# Mutating an antibody Fv against cell adhesion molecule 4

The target was the Ig-like C2-type domain of human cell adhesion molecule 4.

Target sequence: PTARIHASQAVVREGDTLVLTCAVTGNPRPNQIRWNRGNESLPERAEAVGETLTLPGLVSADNGTYTCEASNKHGHARALYVLV

Starting Fv, numbered sequentially along each chain: VH: QVQLTESGPGLVAPSQSLSITCTVSGFSLNDRSFHWVRQPPGKGLEWLVVIFRLGSEDYNSALKSRLSISKDNSKSQVFLKMNSLQTDDTAMYYCARNLSMDYWGQGTTLTVSS VL: DIELTQSPATLSVTPGDSVSLSCRASQSIHNNLHWYQQKSHESPRLLIKYAKVLASGIPSRFSGSGSGTDFTLSINSVETEDFGMYFCQQANTAPYTFGGGTKLEIK

Predicted starting complex, target first:
């Protein structure tokens, strides 16, 4: 399987809401997506709904590396997005 | 399937208190935020309160002294409590999930009348 | 509180017309604006989140634009099922206020 993260906007400012989409492929196609931020918990206001992670009203404390992980019976895929 | 269902007393006398319950299925309460929104008959929408997944709460400041929100993860239920009810609290009451409110319940009507 | 002003209050159109609905915020809300549709006797339905992102299951004839204080919901080629009320909501700062609505009705 493969995974790639697309962001709703290339340039983000404090106060903006950013939506990340985990685009997955595979046979069978993965249907369980997990979102993480390294060894930290996701921000409390973050909302993970299926293939999307919403980061509402960005503040500097939200910076970090976000990962999506998808798997099927043949393996695992992950993708990273660095928010600065 | 994601489903939210509101239930409440229907009719309440002025000055009393009420509790409205949102029963949730299809996902864990710990994964989402929940909102209460009301709509008086024939009028627009008024946001009341949110509880976020880790327990933080924000209130409509105009109503904060009369409102509380809570949840019971083991029952998959979110609660709205309101005190000191008046006739202008008559409305349809909705629960909705997430800050973008991607799912709404069907609503429950509250009528405050003598 | 942040006020949202929707205009026009009523918009009368023929199916097939393309329309734009306006929502203006009293101060900047960045992209933290959502659009909802509400038909008679139904719960609101999310159409557009965060100004521009189409909600799941919503037809592509709906689109959103704007940032800061001025926002637009566009419907390309209105269909008969699109008639009803449209509300915007800001999600920037509590209380997360709604606009007064625009009624889209058949001409």
């Amino acid at each position: 399987p493969t995974a790639r993260i697309h962001a709703s906007q290339a340039v983000v400012r404090e106060g903006d809401t950013l939506v990340l989409t985990c685009a997955v492929t595979g046979n069978p196609r993965p249907n369980q997506i997990r979102w993480n931020r390294g060894n930290e918990s996701l921000p409390e206001r973050a909302e993970a709904v299926g293939e999307t992670l919403t980061l509402p009203g960005l503040v500097s404390a939200d910076n970090g590396t976000y990962t999506c992980e998808a798997s099927n019976k043949h393996g695992h895929a992950r993708a990273l997005y660095v928010l600065v | 399937q994601v489903q939210l269902t509101e239930s409440g007393p229907g009719l309440v006398a002025p000055s009393q208190s009420l509790s409205i319950t949102c029963t949730v299925s299809g996902f864990s309460l710990n994964d989402r935020s929940f909102h209460w929104v009301r709509q008086p008959p024939g009028k627009g929408l008024e946001w009341l309160v949110v509880i976020f997944r880790l327990g933080s709460e924000d209130y409509n400041s105009a109503l904060k002294s009369r409102l509380s929100i809570s949840k019971d993860n083991s029952k998959s239920q979110v609660f709205l409590k309101m005190n000191s009810l008046q006739t202008d609290d008559t409305a349809m009451y909705y629960c909705a999930r997430n800050l973008s409110m991607d799912y709404w319940g069907q609503g429950t009507t509250l009528t405050v009348s003598s | 509180d942040i006020e949202l002003t929707q205009s026009p209050a009523t918009l009368s159109v023929t199916p097939g017309d393309s329309v734009s609905l306006s929502c203006r915020a009293s101060q900047s809300i960045h992209n933290n604006l959502h659009w909802y549709q509400q038909k008679s006797h139904e719960s609101p339905r999310l159409l557009i989140k965060y100004a521009k992102v189409l909600a799941s299951g919503i037809p592509s004839r709906f689109s959103g634009s704007g940032s800061g204080t001025d926002f637009t919901l566009s419907i390309n080629s209105v269909e008969t099922e699109d008639f009803g009320m449209y509300f915007c909501q800001q999600a920037n700062t509590a209380p997360y206020t709604f606009g007064g609505g625009t009624k889209l009705e058949i001409k």

All structures and binding effects described here were predicted by computation, and none was measured.

## 1. VL N32D

In silico, the VL N32D variant's affinity fell far below that of the starting design, which remained the baseline. In CDR-L1, N32 had hydrogen-bonded to target T17 and the backbone of target G15. Aspartate kept only the T17 bond, and CDR-H2 lost backbone bonds to target E44. A negative charge near target D16 may have been the main problem.

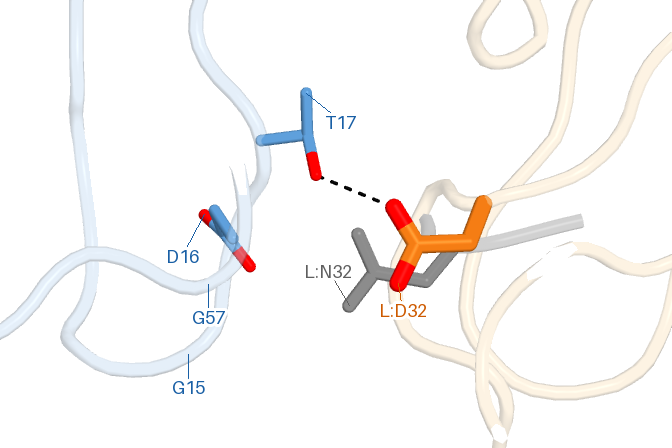
VL N32D near target G15, D16 and T17, with the old side chain gray, the new one orange and target residues blue. Dashes in these pictures mark polar contacts in a single prediction; a bond that most other predictions lack is treated as absent in the text.

## 2. VH D58W, N98R, L99H and VL N32Q

Swapped into the baseline, VH D58W, N98R and L99H with VL N32Q impaired predicted binding. The pose shifted. VH W58 lay against target R45 and G57, VH R98 left target E47 for V49, and VH H99 reached target T17 and T54. VL Q32 lacked the asparagine's hydrogen bonds. The new contacts apparently did not repay the losses, though no single mutation could be blamed.

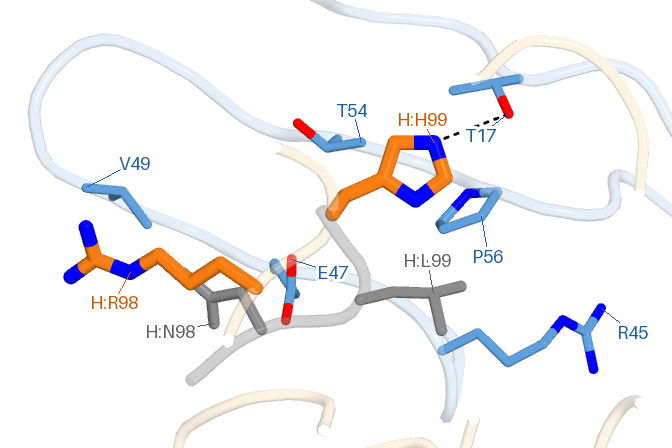
VH L99H and N98R with target T17, E47, V49, T54 and P56.

## 3. VH S33Y, R53P and VL N31K, K49E

The variant combining VH S33Y and R53P with VL N31K and K49E looked like a far worse binder in the model. It could not be placed reliably on the target. In the baseline, VH S33 bonded to target E47, VH R53 to the backbone of target L42, P43 and E44, and VL N31 to the backbone of target T17. Proline cannot donate such bonds, but the cause remained unresolved.

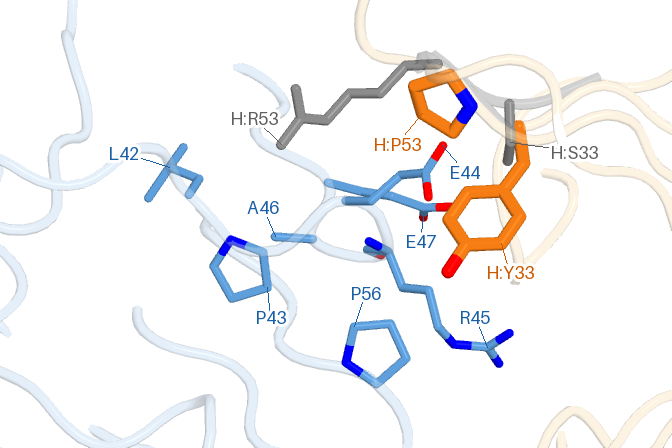
VH R53P and S33Y near target L42 to E47, with the variant laid onto the earlier pose.

## 4. VL N32K

VL N32K appeared inconsequential for predicted binding and was not kept. In a shifted pose, lysine gave up target G15, bonded to target S8, Q9 and the T17 backbone, and rested against V19. Since this variant also lost the G15 bond, aspartate's charge became the likelier explanation for variant 1.

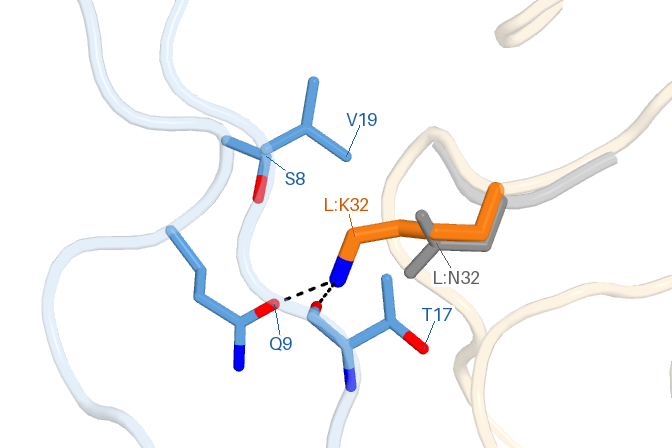
VL N32K with target S8, Q9, T17 and V19, the old binder laid onto the new pose.

## 5. VH R53N, L99H and VL H30R, N31D

VH R53N and L99H with VL H30R and N31D were predicted to preserve the baseline's affinity. VH N53 and VL D31 lost their predecessors' bonds to the target backbone. In the shifted pose, VH H99 bonded to target T17 and VH D58 formed a salt bridge with target R45. VL R30 bonded to the target V11 backbone but approached the like-charged target R13. Gains and losses plausibly cancelled, and the baseline stood.

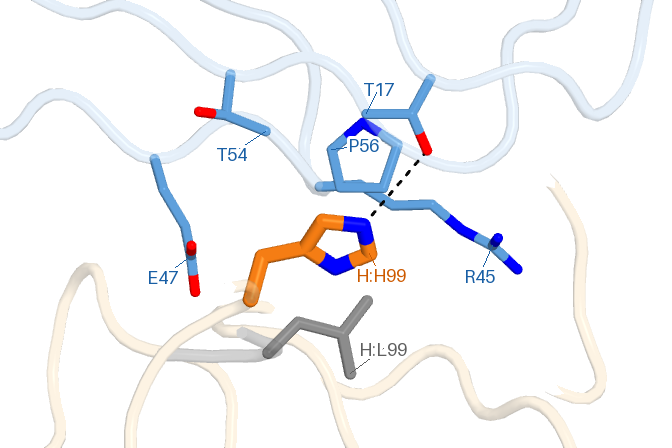
VH L99H with target T17, E47, T54 and P56.

## 6. VH L99H

In silico, the VH L99H variant's affinity was on par with the baseline, which was retained. This CDR-H3 position kept its backbone bond to target E47 but lost leucine's contact with target P56. The histidine's bond to target T17 did not recur, so it probably depended on the accompanying mutations.

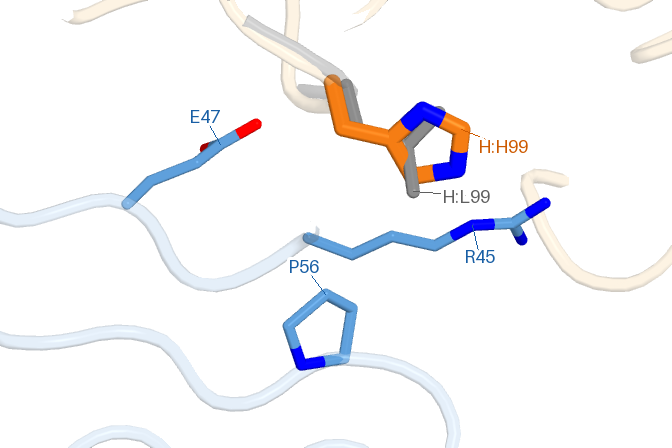
VH L99H with target R45, E47 and P56.

## 7. VH L54G

Swapped into the baseline, VH L54G boosted predicted binding and was carried forward. In CDR-H2, leucine had leaned on target E44 and bonded to it through the backbone, whereas glycine made no stable contact. However, VH R53 exchanged a backbone bond with target L42 for one with A46, and VH R32 and L99 gained contact with target V49 and E47, respectively. Glycine's flexibility may have let the neighboring residues settle more favorably.

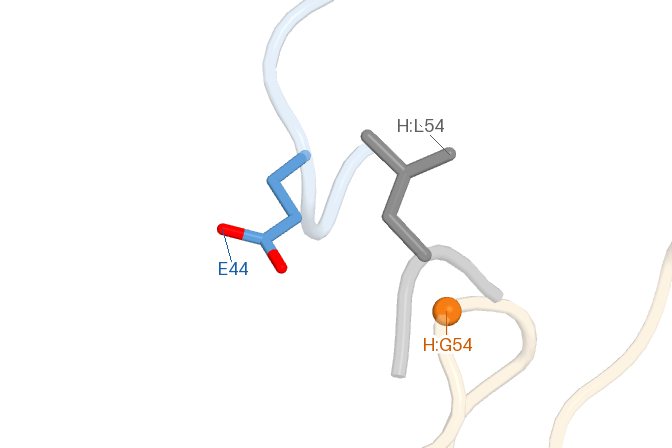
VH L54G beside target E44.

## 8. VH L99F

The VH L99F variant looked like a much worse binder than the new baseline in the model. Phenylalanine retained leucine's contacts with target E47 and P56, so these did not explain the drop. VH R53 lost target A46 and VH R32 lost target V49. The ring, larger than histidine's, may have crowded the site.

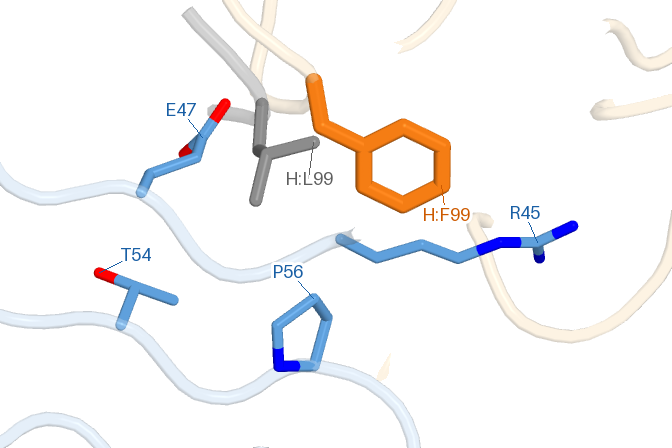
VH L99F with target R45, E47, T54 and P56.

## 9. VH N98Q

VH N98Q appeared strongly detrimental to predicted binding. Both amides lay against target E47, although neighboring VH L99 lost its side-chain contact there. The contacts gave little explanation for so large an effect. Perhaps this part of CDR-H3 had no room for an extra methylene.

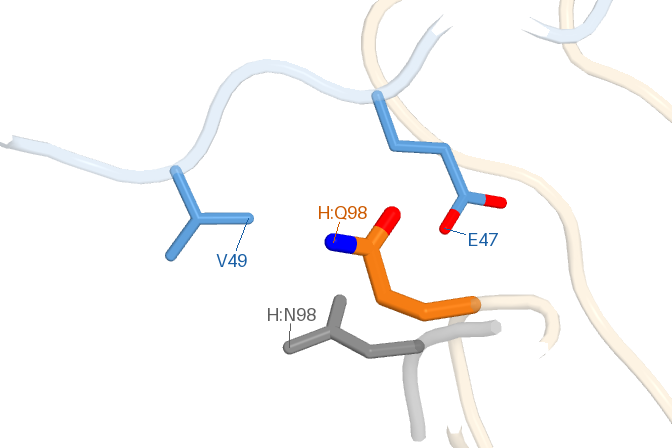
VH N98Q with target E47 and V49.

## 10. VL N92P

VL N92P was predicted to reduce affinity sharply relative to the baseline. In CDR-L3, asparagine had only grazed target G15, while proline contacted target G57 and bonded through its backbone to R45. Elsewhere, VL N31 lost its bond to target Q9 and VH R32 left target V49. Proline's rigidity may have distorted the loop at a cost exceeding its new contacts.

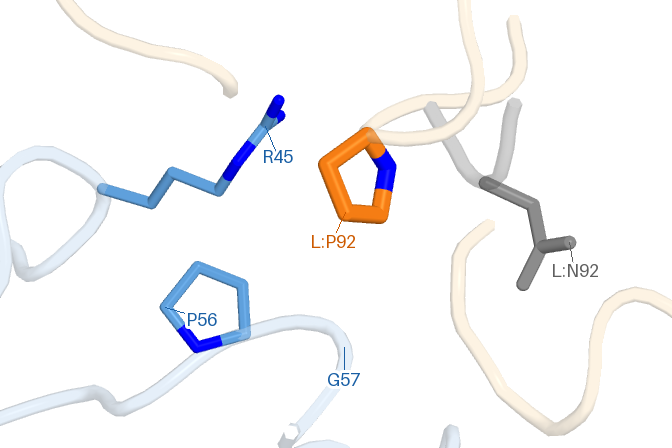
VL N92P with target R45, P56 and G57, the old binder laid onto the new pose.

## 11. VH R53H, R97Y and VL N31S, K49L

In silico, affinity declined with VH R53H and R97Y plus VL N31S and K49L. VH H53 kept backbone partners at target E44 and A46 but lost P43. The other mutated residues made no lasting contact, a notable loss at VL 31, where asparagine had engaged target Q9, D16 and T17. As the pose shifted, CDR-L1 also released target G15, which may have contributed. The baseline was unchanged.

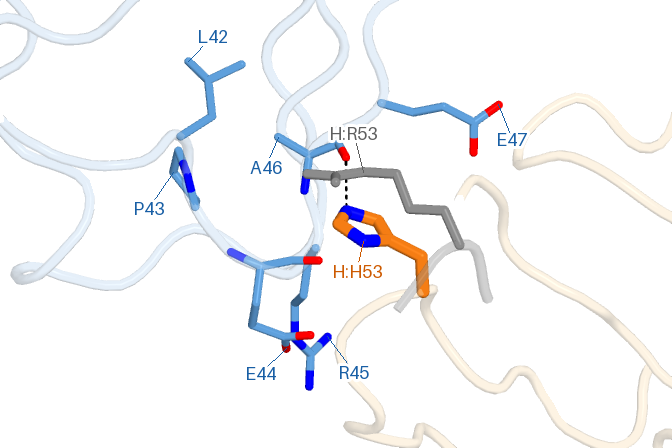
VH R53H beside target L42 to E47.

## 12. VL Y50F

Swapped into the baseline, VL Y50F did not appreciably alter predicted binding and was not kept. Either ring in CDR-L2 covered target T17, V19 and T54, suggesting that the ring mattered more than the hydroxyl.

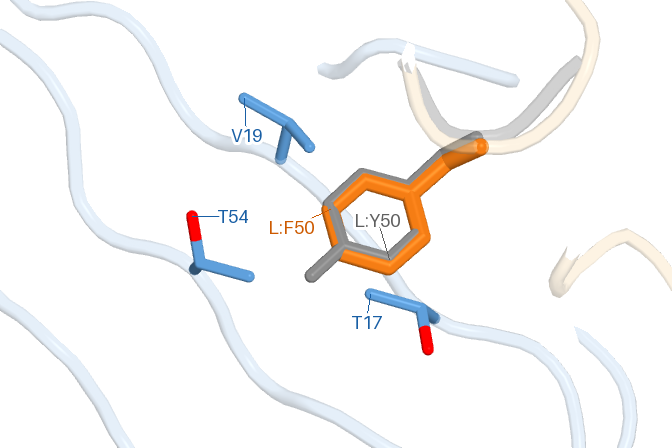
VL Y50F with target T17, V19 and T54.

## 13. VL N31I

The VL N31I variant looked like a better binder in the model and became the baseline. Isoleucine traded hydrogen bonds to target Q9 and T17 for close contact with target S8 and V19. The pose shifted, bringing VH F52 against target P56 and pairing the backbones of VH G54 and target E44. A branched nonpolar side chain probably suited the valine, although the repositioning could also have helped.

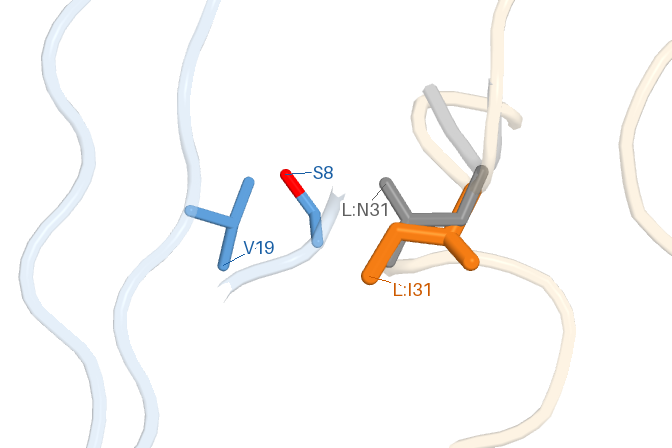
VL N31I with target S8 and V19, the old binder laid onto the new pose.

## 14. VH S33A

VH S33A appeared inconsequential for predicted binding, so serine stayed. This CDR-H1 position lost its hydrogen bond to target E47, while VH L99 gained contact with target E47 and T54. The hydroxyl seemed dispensable, perhaps because closer packing compensated.

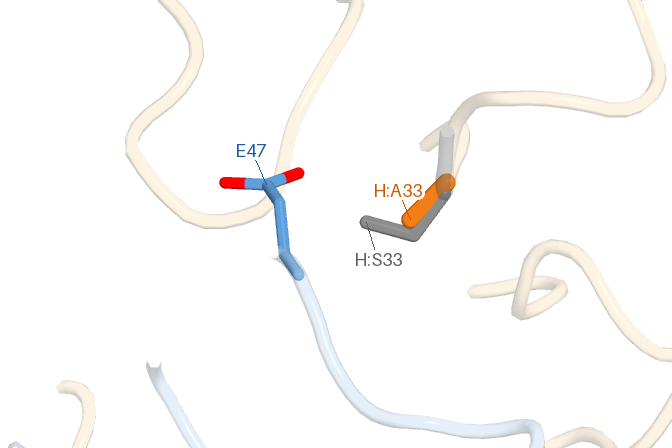
VH S33A beside target E47.

## 15. VH R32K, F52L, E57T and VL N92Q

VH R32K, F52L and E57T with VL N92Q were predicted to reduce affinity relative to the baseline. VH K32 and T57 lost marginal contacts, and VH L52 still met target R45 and P56. VL Q92 kept its backbone bonds with target T17 but switched its side chain from target D16 to Q9. CDR-H2 also lost bonds to target P43 and E44. Either disturbance could have contributed.

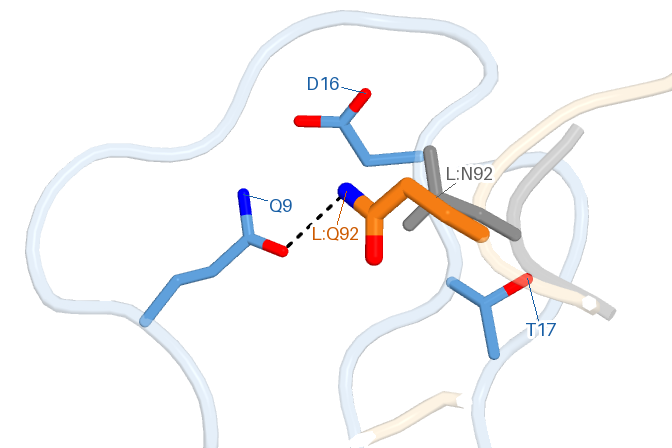
VL N92Q with target Q9, D16 and T17.

## 16. VH S33R, F52H, L99I and VL Y96I

In silico, affinity fell far below the baseline with VH S33R, F52H and L99I plus VL Y96I. VH R33 formed a salt bridge with target E47, and VH I99 added contact with target E47 and T54. However, VH H52 and VL I96 no longer reached target P56, and bonds from CDR-H2 to target E44 and R45 disappeared, as did the VL N92 bond to target D16. These scattered losses may have outweighed the new charge pair.

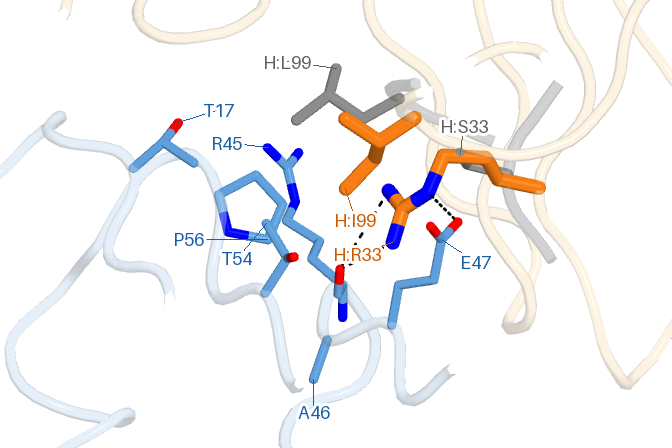
VH L99I and S33R with target R45, E47, T54 and P56.

## 17. VH D31E, S33A, N98G and VL T93R

Swapped into the baseline, VH D31E, S33A and N98G with VL T93R boosted predicted binding, and all were carried forward. VL R93 replaced threonine's hydrogen bond to target D16 with a salt bridge and reached target E14 and G15, despite nearby target R13. VH E31 and G98 only brushed target E47, while VH A33 bonded to it through the backbone and VH R32 gained a salt bridge with it. Smaller side chains may have opened space around that glutamate. S33A alone had been neutral, but the other contributions could not be separated.

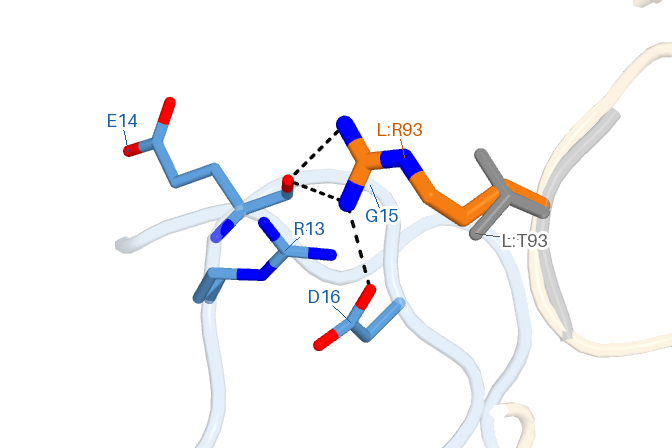
VL T93R with target R13, E14, G15 and D16.

## 18. VH R32Y

The VH R32Y variant looked like neither a better nor a worse binder in the model, so arginine stayed. Tyrosine still lay against target E47 but could not form the salt bridge. That bridge was therefore unlikely to be the sole source of the preceding gain.

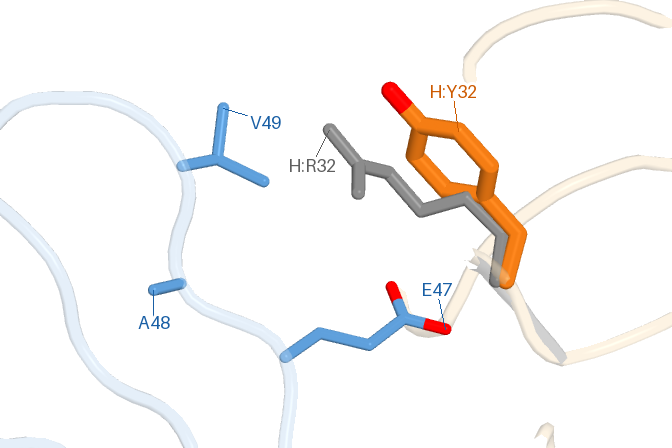
VH R32Y with target E47, A48 and V49.

## What the predictions favored

The best design was variant 17, carrying VH D31E, S33A, L54G and N98G with VL N31I and T93R. It had a confidently modelled interface and was predicted to bind far better than the start.

Final sequence: VH: QVQLTESGPGLVAPSQSLSITCTVSGFSLNERAFHWVRQPPGKGLEWLVVIFRGGSEDYNSALKSRLSISKDNSKSQVFLKMNSLQTDDTAMYYCARGLSMDYWGQGTTLTVSS VL: DIELTQSPATLSVTPGDSVSLSCRASQSIHINLHWYQQKSHESPRLLIKYAKVLASGIPSRFSGSGSGTDFTLSINSVETEDFGMYFCQQANRAPYTFGGGTKLEIK

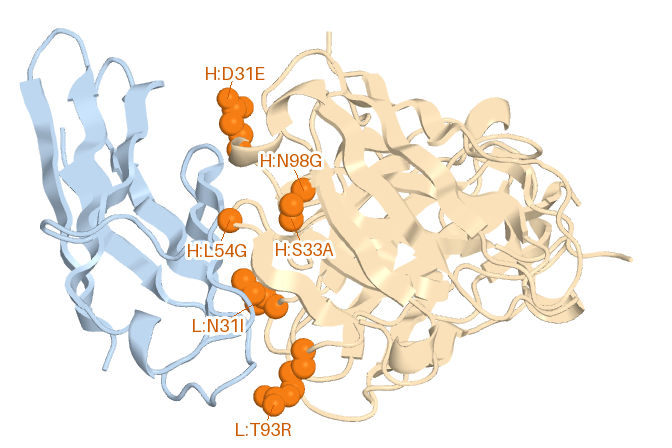
The final complex, with the target pale blue, the binder pale orange and side chains differing from the start as orange spheres.

On VH, the predictions favored a CDR-H2 able to follow target P43 to A46, with glycine at 54, hydrogen bonds from R53 and S56, F52 against target R45 and P56, and D58 paired with target R45. Target E47 was held by the backbones of VH A33 and L99, with glycine at VH 98 and either arginine or tyrosine at VH 32.

On VL, they favored nonpolar surface against target V19, supplied by I31 and an aromatic ring at 50. Target D16 and T17 suited polar partners, namely VL N32, N92 and R93, although the arginine was never tested alone.

The clearest substitutions to avoid were aspartate at VL 32, proline at VL 92, glutamine at VH 98 and phenylalanine at VH 99. Overall, the modelled site seemed to reward flexible loops and a close fit more reliably than added bulk or an extra polar bond.